The target was the signal recognition particle 9 kDa protein from Heterotrichida, or possibly one domain of it. The site lay across lysine-rich strands and an adjoining loop bearing histidine and arginine.

Target sequence: MVKFRDWDEFSIKGWELATNNPESTRWLLKWNSHRGEFKVKVTSAKQTYTYSLSNFEAEFNKVKQFSLTMTRLLSHSEESKKTKKKQRSRQ

The binder was an antibody Fv, with heavy (HC) and light (LC) chains each numbered sequentially. Residues without a chain label belong to the target.

Starting sequences: VH: QVQLVQSGAEVKKPGSSVKVSCKASGYIFDKVAFNWVRQAPGQGLEWMGEIYWKNLNPYYNEKFKAKATITADKSTSTAYMELSSLRSEDTAVYYCARTDDYDDDILAYWGQGTTVTVSS VL: DIQMTQSPSSLSASVGDRVTITCRASQDIFDELNWYQQKPGKAPKLLIYYASILQSGVPSRFSGSGSGTDFTFTISSLQPEDIATYFCQQDFSDLLTFGGGTKVEIK

Predicted structure:
């Protein structure tokens, strides 16, 4: 597991996992209320990347954009499979 | 090198209280948590709660919330757990465990344990 | 609460044997499962974290695998110093829970 201190490095690595392994990549936002902290985790193929938010309110927008980008990357892979299946026999 | 040294064994009467200490060596990053884990004789491990070093906020397993009070003193690098209204079933070994510097979820460092015996 | 069901509760094996212990979570915990060794009279020692990553200084005969709900801990060649109780533990939830333990003995 790799814990990032820089958001841009974390997000690039997370997008790389989703792009290269869309079927096995999962991600989550984990709330720890008693510590006042959020963590974003991306996992695929025995790789796990983590980023801890130091201030949720200040960092909310970048997490929101990350969520939208990850949704597109994982959904785009599903659309690519559907398009290939429509165009030719799947074997 | 992180070392956790706990206070010595205690023999207590029912109805009394006990305060167990856990002193850490070395630098302590704010984003670590000190955890308390109980092991009754011949039994498995039960997580009792934690204290987060950054804000000193304790968080409890609901099972132990009425029994245990977890505190810490940053100036002495020491975490504490006080057990109240002791009963014979509170007889156990109590461990402190600290999370890793980079992985604040991973219990990487353990104290030697403190045996608390409650005898009638 | 996330329940961790560990099996077997005990086992006996010969030096050099392959030993396998399983742990099942009551819900998906991704890869957030750790393995500990506890020798008699000693504190638990972290062996494996994130299901499969060996802690520094842990011999390579120890390994872990799995994700989701089903996890496996393996000792490839049992040694006399491996007599211990082994525990799985999840940290996916902020309420940490342990498996019941597996006592490993040598025949």
């Amino acid at each position: 597991m790799v814990k990032f201190r820089d958001w841009d490095e974390f997000s690039i690595k997370g997008w790389e996992l989703a792009t290269n392994n869309p079927e096995s990549t999962r991600w989550l936002l984990k709330w720890n209320s008693h510590r006042g902290e959020f963590k974003v985790k991306v996992t695929s193929a025995k790789q796990t990347y983590t980023y801890s938010l130091s201030n949720f309110e200040a960092e909310f927008n970048k997490v929101k954009q990350f969520s939208l980008t990850m949704t597109r990357l994982l959904s785009h892979s599903e659309e690519s499979k559907k398009t290939k299946k429509k165009q030719r026999s799947r074997q | 090198q992180v070392q956790l040294v706990q206070s010595g064994a205690e023999v207590k009467k029912p109805g009394s209280s006990v305060k167990v200490s856990c002193k850490a060596s070395g630098y302590i990053f704010d984003k670590v948590a000190f955890n308390w884990v109980r092991q009754a004789p011949g039994q498995g491990l039960e997580w009792m709660g934690e204290i987060y070093w950054k804000n000193l906020n304790p968080y409890y397993n609901e099972k132990f919330k009425a029994k245990a009070t977890i505190t810490a003193d940053k100036s002495t690098s020491t975490a504490y757990m006080e057990l109240s209204s002791l009963r014979s079933e509170d007889t156990a070994v109590y461990y402190c465990a600290r999370t890793d510097d980079y992985d604040d979820d991973i219990l990487a460092y353990w104290g030697q344990g403190t045996t608390v015996t409650v005898s009638s | 609460d996330i329940q961790m069901t560990q099996s077997p509760s005990s086992l006996s094996a010969s030096v050099g044997d392959r030993v396998t212990i399983t742990c099942r979570a009551s819900q998906d915990i991704f890869d957030e499962l750790n393995w500990y060794q506890q020798k008699p009279g000693k504190a638990p020692k972290l062996l494996i974290y994130y299901a499969s990553i060996l802690q520094s200084g842990v011999p390579s005969r120890f390994s872990g695998s799995g994700s989701g709900t089903d996890f496996t801990f393996t000792i490839s060649s049992l040694q006399p110093e491996d007599i211990a109780t082994y525990f799985c533990q999840q940290d996916f939830s902020d309420l940490l829970t342990f498996g019941g333990g597996t006592k490993v003995e040598i025949k």

Initially, HC Glu50, Tyr52 and Tyr59 gathered around the target's His34 and Arg35, while HC Asp104, HC Asp105 and LC Glu32 paired with strand lysines. All structures and outcomes here were computed, and none was confirmed by experiment. Each design was compared with the template, the best design up to that point.

The first design combined HC Tyr52Ser with LC Phe92Val and ranked far worse. The CDR-H2 tyrosine had rested against Arg35 and hydrogen-bonded to Glu37, while the CDR-L3 phenylalanine covered Leu28. Shrinking both rings probably removed useful packing, but no reliable pose emerged to show it.

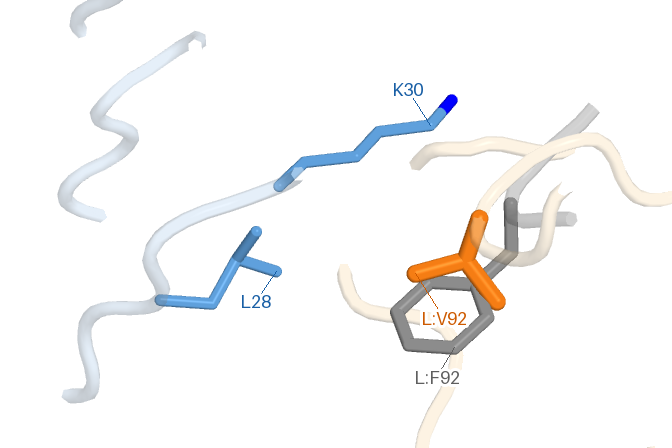
LC Phe92Val near Leu28 and Lys30, with the old side chain gray, the new one orange and target residues blue. The close-ups each come from a single predicted structure, whose polar contacts are dashed; the discussion ignores those that don't recur across predictions.

With HC Phe29Leu and HC Tyr59Phe, computed binding was essentially unchanged, and the template stayed. Position 29 had no lasting target contact in either form. Phenylalanine at 59 still lay against His34, suggesting that the hydroxyl mattered little.

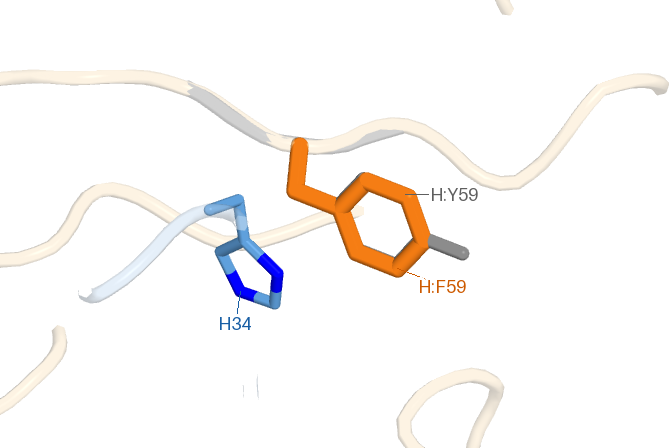
HC Tyr59Phe beside His34, with the old binder overlaid on the new pose.

Pairing HC Tyr59Leu with LC Glu32Tyr sent computed binding sharply down. The mutations removed the ring beside His34 and a CDR-L1 carboxylate that had bridged Lys30 and Lys41. The binder could not be placed with confidence, and either loss might have been responsible.

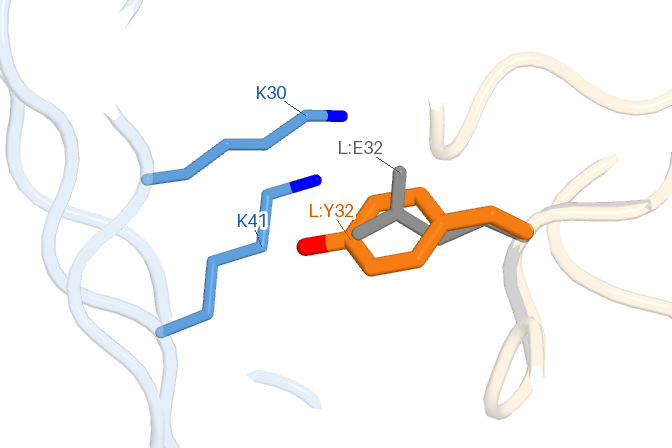
LC Glu32Tyr near Lys30 and Lys41, with the variant overlaid on the earlier pose.

HC Ala33Gly with LC Phe30Trp ranked level with the template and was not kept. Tryptophan retained the contacts with Arg26, Leu28 and Thr43 and also reached Trp27 and Lys41. Glycine gave up a faint touch on Arg35, and HC Glu50 lost its packing against His34, perhaps offsetting any gain.

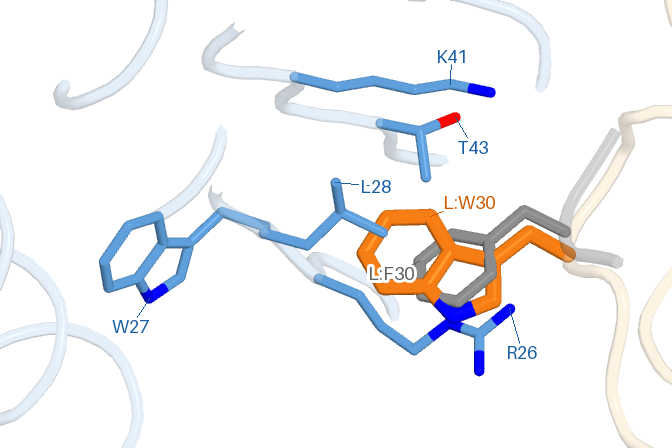
LC Phe30Trp among Arg26, Trp27, Leu28, Lys41 and Thr43.

LC Asp31Ile and LC Asp94Asn left predicted affinity about the same, so the template stood. Isoleucine traded a hydrogen bond to Thr48 for packing against Thr43. Asparagine left His34 to hydrogen-bond with Asn32 and the Trp31 backbone, while LC Glu32 lost its salt bridge to Lys30. The exchanges apparently balanced.

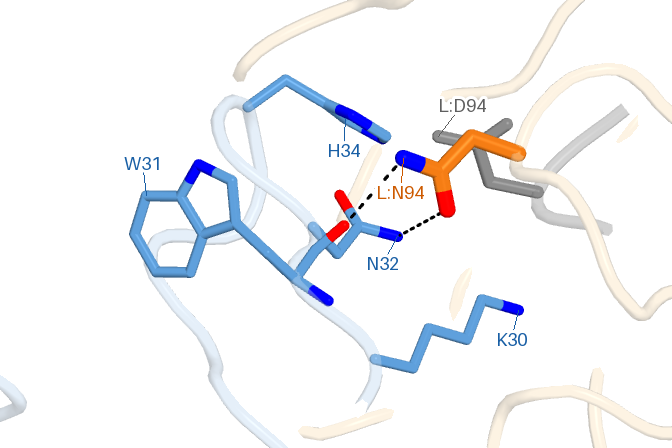
LC Asp94Asn near Trp31, Asn32 and His34.

HC Tyr52Trp together with LC Ile53His was expected to enhance affinity, and both entered the template. The broader indole stayed against Arg35 and Glu37, hydrogen-bonding to the Arg35 backbone where tyrosine had bonded to Glu37. That glutamate gained a salt bridge with HC Lys31. The CDR-L2 histidine left Met1 and only grazed Lys46, and LC Asp94 came off His34. Tryptophan seemed the likelier contributor, though it was not tested alone.

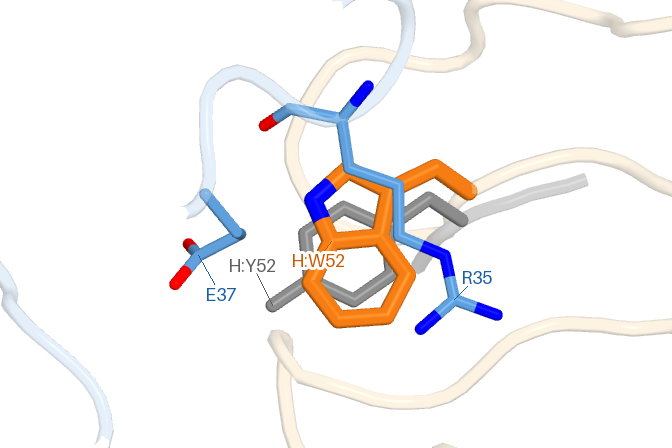
HC Tyr52Trp beside Arg35 and Glu37.

A design carrying HC Tyr59Thr and LC Phe30Gln ranked far below this template. Aromatic rings had covered His34 on one side and Arg26 and Leu28 on the other. Smaller polar groups plausibly replaced that packing poorly, although the pose was too uncertain to inspect.

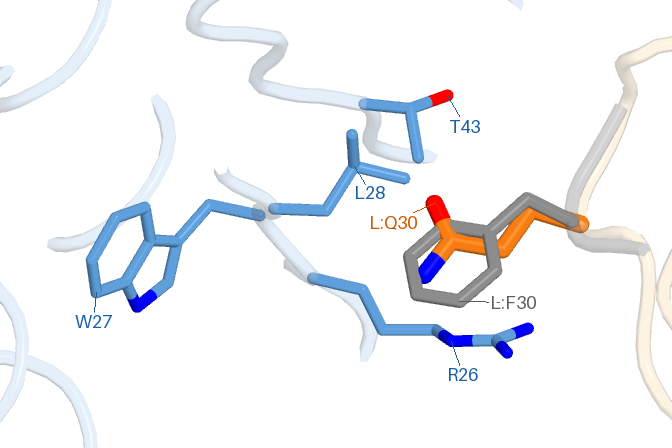
LC Phe30Gln near Arg26 and Leu28, with the variant overlaid on the earlier pose.

HC Tyr59Ile plus HC Asp104Val was expected to reduce affinity greatly. The CDR-H3 aspartate had formed salt bridges with Arg35 and Lys39, which valine cannot make, and isoleucine lacks a flat face for His34. No dependable pose was obtained, and the two effects could not be separated.

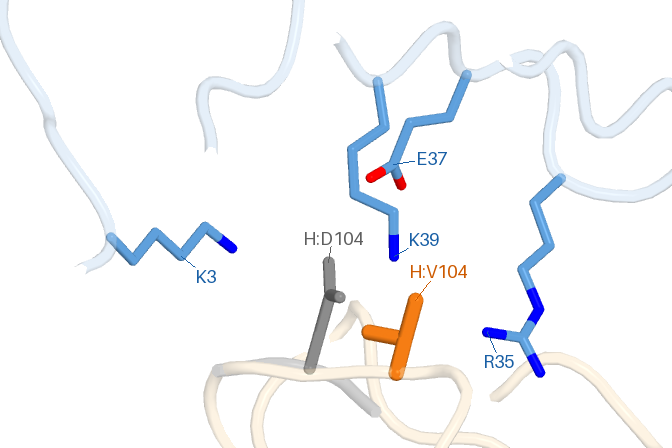
HC Asp104Val near Arg35, Glu37 and Lys39.

After LC Asp28Gln and LC Phe30Ser, computed binding fell steeply. Both CDR-L1 positions lost their hold on the target, giving up the salt bridge to Arg26 and the packing over Arg26 and Leu28. LC Glu32 and LC Phe92 also lost contacts, suggesting a wider loosening of the light chain's grip.

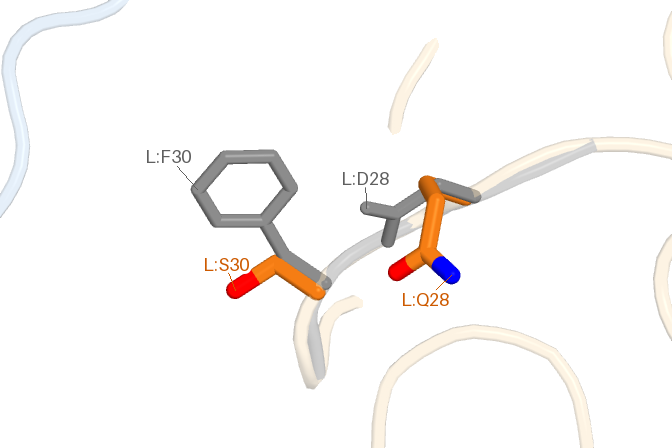
LC Phe30Ser and Asp28Gln, with the old binder overlaid on the new pose and no target residue near enough to draw.

LC Phe92Leu and LC Asp94Glu raised computed binding and were carried forward. Aspartate had hydrogen-bonded to Asn32. Glutamate, one methylene longer, lay against Asn32 and His34 and hydrogen-bonded to Ser33 and His34. Leucine lost a backbone hydrogen bond to Lys30 and only brushed the target, so the glutamate's reach offered the more plausible explanation. Elsewhere, HC Lys54 paired with Glu37, HC Asp105 paired with Lys30, and LC His53 bonded to the Met1 backbone.

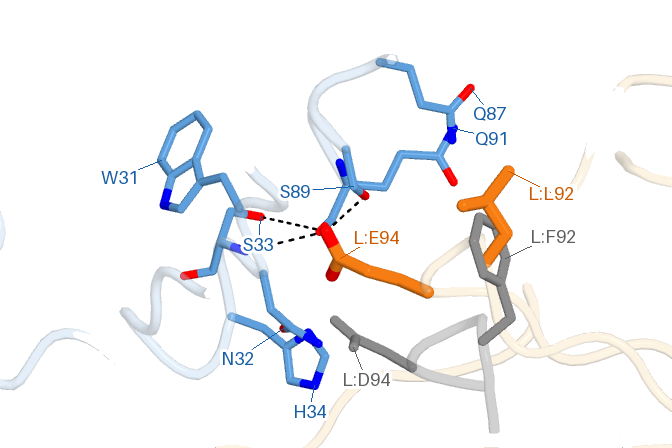
LC Asp94Glu and Phe92Leu with Trp31, Asn32, Ser33 and His34.

The combination of LC Glu32Asp and LC Tyr49Ser ranked worse. The shorter acid kept Lys41 but no longer reached Lys30, and serine lost the framework tyrosine's contact with Met1. The pose shifted and the heavy-chain salt bridges to Glu37 broke, so the cost may have been spread across the interface.

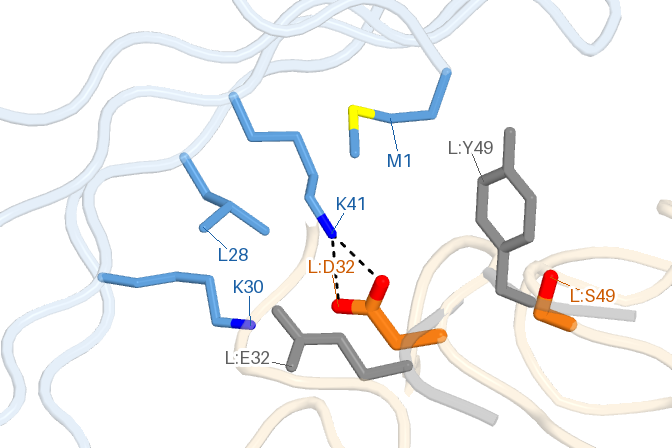
LC Glu32Asp and Tyr49Ser with Met1, Lys30 and Lys41.

With LC Leu92Thr and LC Ser93Gly, computed binding went down. Threonine merely grazed Lys30, and position 93 had no stable contact before or after, so direct contacts explained little. A more flexible CDR-L3 might have accounted for LC Glu94 slipping off Asn32.

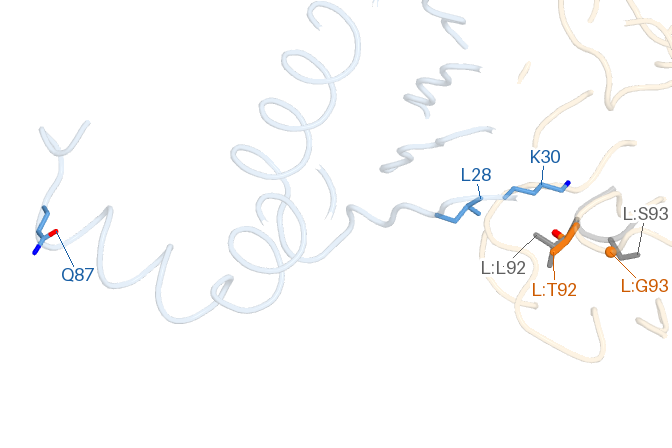
LC Leu92Thr and Ser93Gly with Leu28, Lys30 and Gln87.

HC Tyr59Asn and HC Tyr102Trp were expected to reduce affinity. Asparagine stayed against His34 and added a hydrogen bond, but HC Glu50 lost its own hold on that histidine. Tryptophan abandoned the tyrosine's packing against Arg5 and scarcely reached Lys3, while HC Lys54 parted from Glu37. The new bond apparently did not repay these losses.

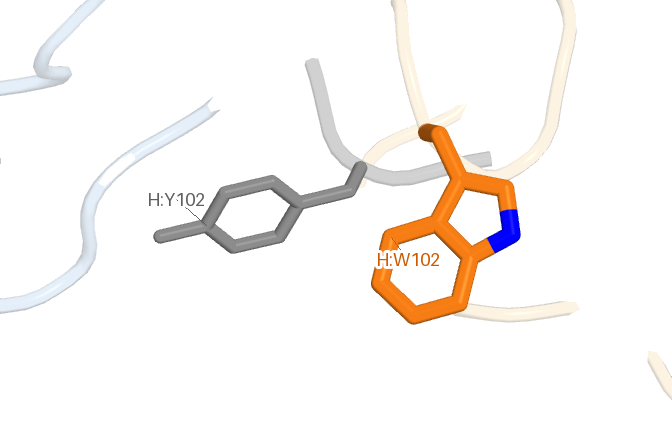
HC Tyr102Trp, with the old binder overlaid on the new pose and no target residue within drawing range.

HC Trp52Tyr and LC His53Ile, which restored two starting residues, ranked worse. Tyrosine regained its hydrogen bond to Glu37 and isoleucine lay against Met1. However, the bonds to the Arg35 and Met1 backbones disappeared, as did the lysine bridges to Glu37. This supported the earlier result for the pair without separating its members.

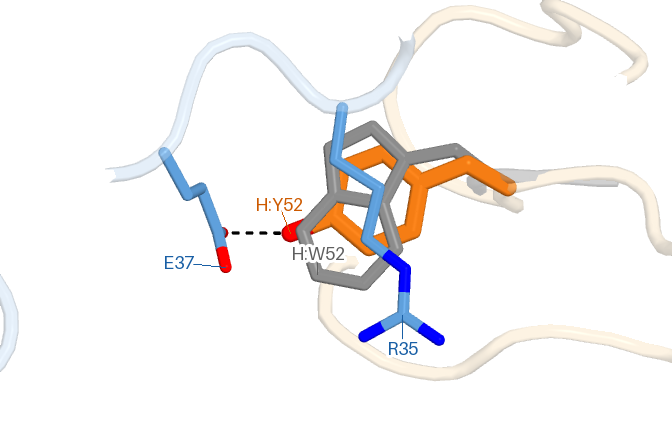
HC Trp52Tyr beside Arg35 and Glu37.

HC Ala33Thr with LC Phe30Val ranked better and became the template. Threonine in CDR-H1 settled against Arg35, which alanine had hardly reached. Valine preserved the packing over Arg26 and Leu28, suggesting that a compact nonpolar group sufficed there. HC Asp103 gained a salt bridge to Lys3, LC Asp31 met Thr43 and LC Glu94 packed against Ser33. Some contacts lapsed, including the bond from HC Trp52 to the Arg35 backbone, which therefore seemed dispensable.

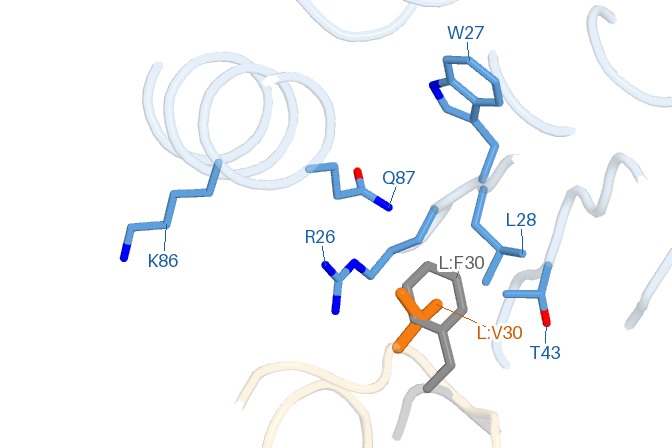
LC Phe30Val near Arg26, Trp27, Leu28 and Thr43.

Introducing HC Trp52Glu and HC Tyr59Phe brought computed binding down. Glutamate still touched Arg35 but put a negative charge beside Glu37, and the contacts of HC Thr33 with Arg35 and HC Asp103 with Lys3 were lost. Phenylalanine kept His34 and had been tolerated earlier, so charge repulsion and loss of the indole were the likelier causes.

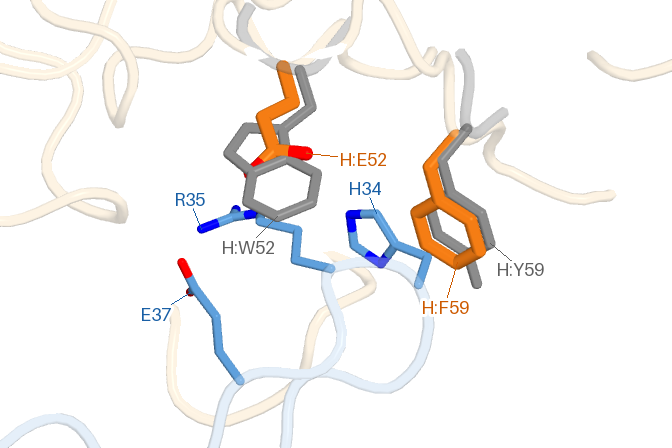
HC Trp52Glu and Tyr59Phe with His34, Arg35 and Glu37.

The best design overall carried HC Ala33Thr and Tyr52Trp, with LC Phe30Val, Ile53His, Phe92Leu and Asp94Glu. It ranked far better than the start, and its interface was predicted with moderate confidence.

Final sequences: VH: QVQLVQSGAEVKKPGSSVKVSCKASGYIFDKVTFNWVRQAPGQGLEWMGEIWWKNLNPYYNEKFKAKATITADKSTSTAYMELSSLRSEDTAVYYCARTDDYDDDILAYWGQGTTVTVSS VL: DIQMTQSPSSLSASVGDRVTITCRASQDIVDELNWYQQKPGKAPKLLIYYASHLQSGVPSRFSGSGSGTDFTFTISSLQPEDIATYFCQQDLSELLTFGGGTKVEIK

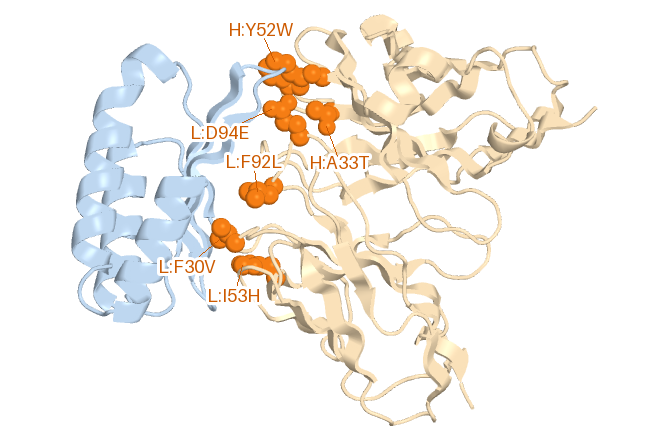
The final complex, with the target pale blue, the binder pale orange and side chains that differ from the start as orange spheres.

The predictions favored a binder that met the basic strands with acids: HC Asp103 at Lys3 and Lys39, HC Asp105 at Lys30 and Lys39, and LC Asp28, Asp31, Glu32 and Asp91 across Arg26, Lys30 and Lys41. Around His34 and Arg35, they favored glutamates at HC 50 and LC 94, threonine at HC 33, tryptophan at HC 52 and an aromatic ring at HC 59. Over Arg26 and Leu28, LC 30 suited a hydrophobic side chain, with valine large enough.

Because mutations came in pairs, these individual preferences remained inferences. The predictions argued against small or acidic residues at HC 52, nonaromatic ones at HC 59 and polar ones at LC 30, and against removing the acids that faced basic residues or shortening LC Glu32.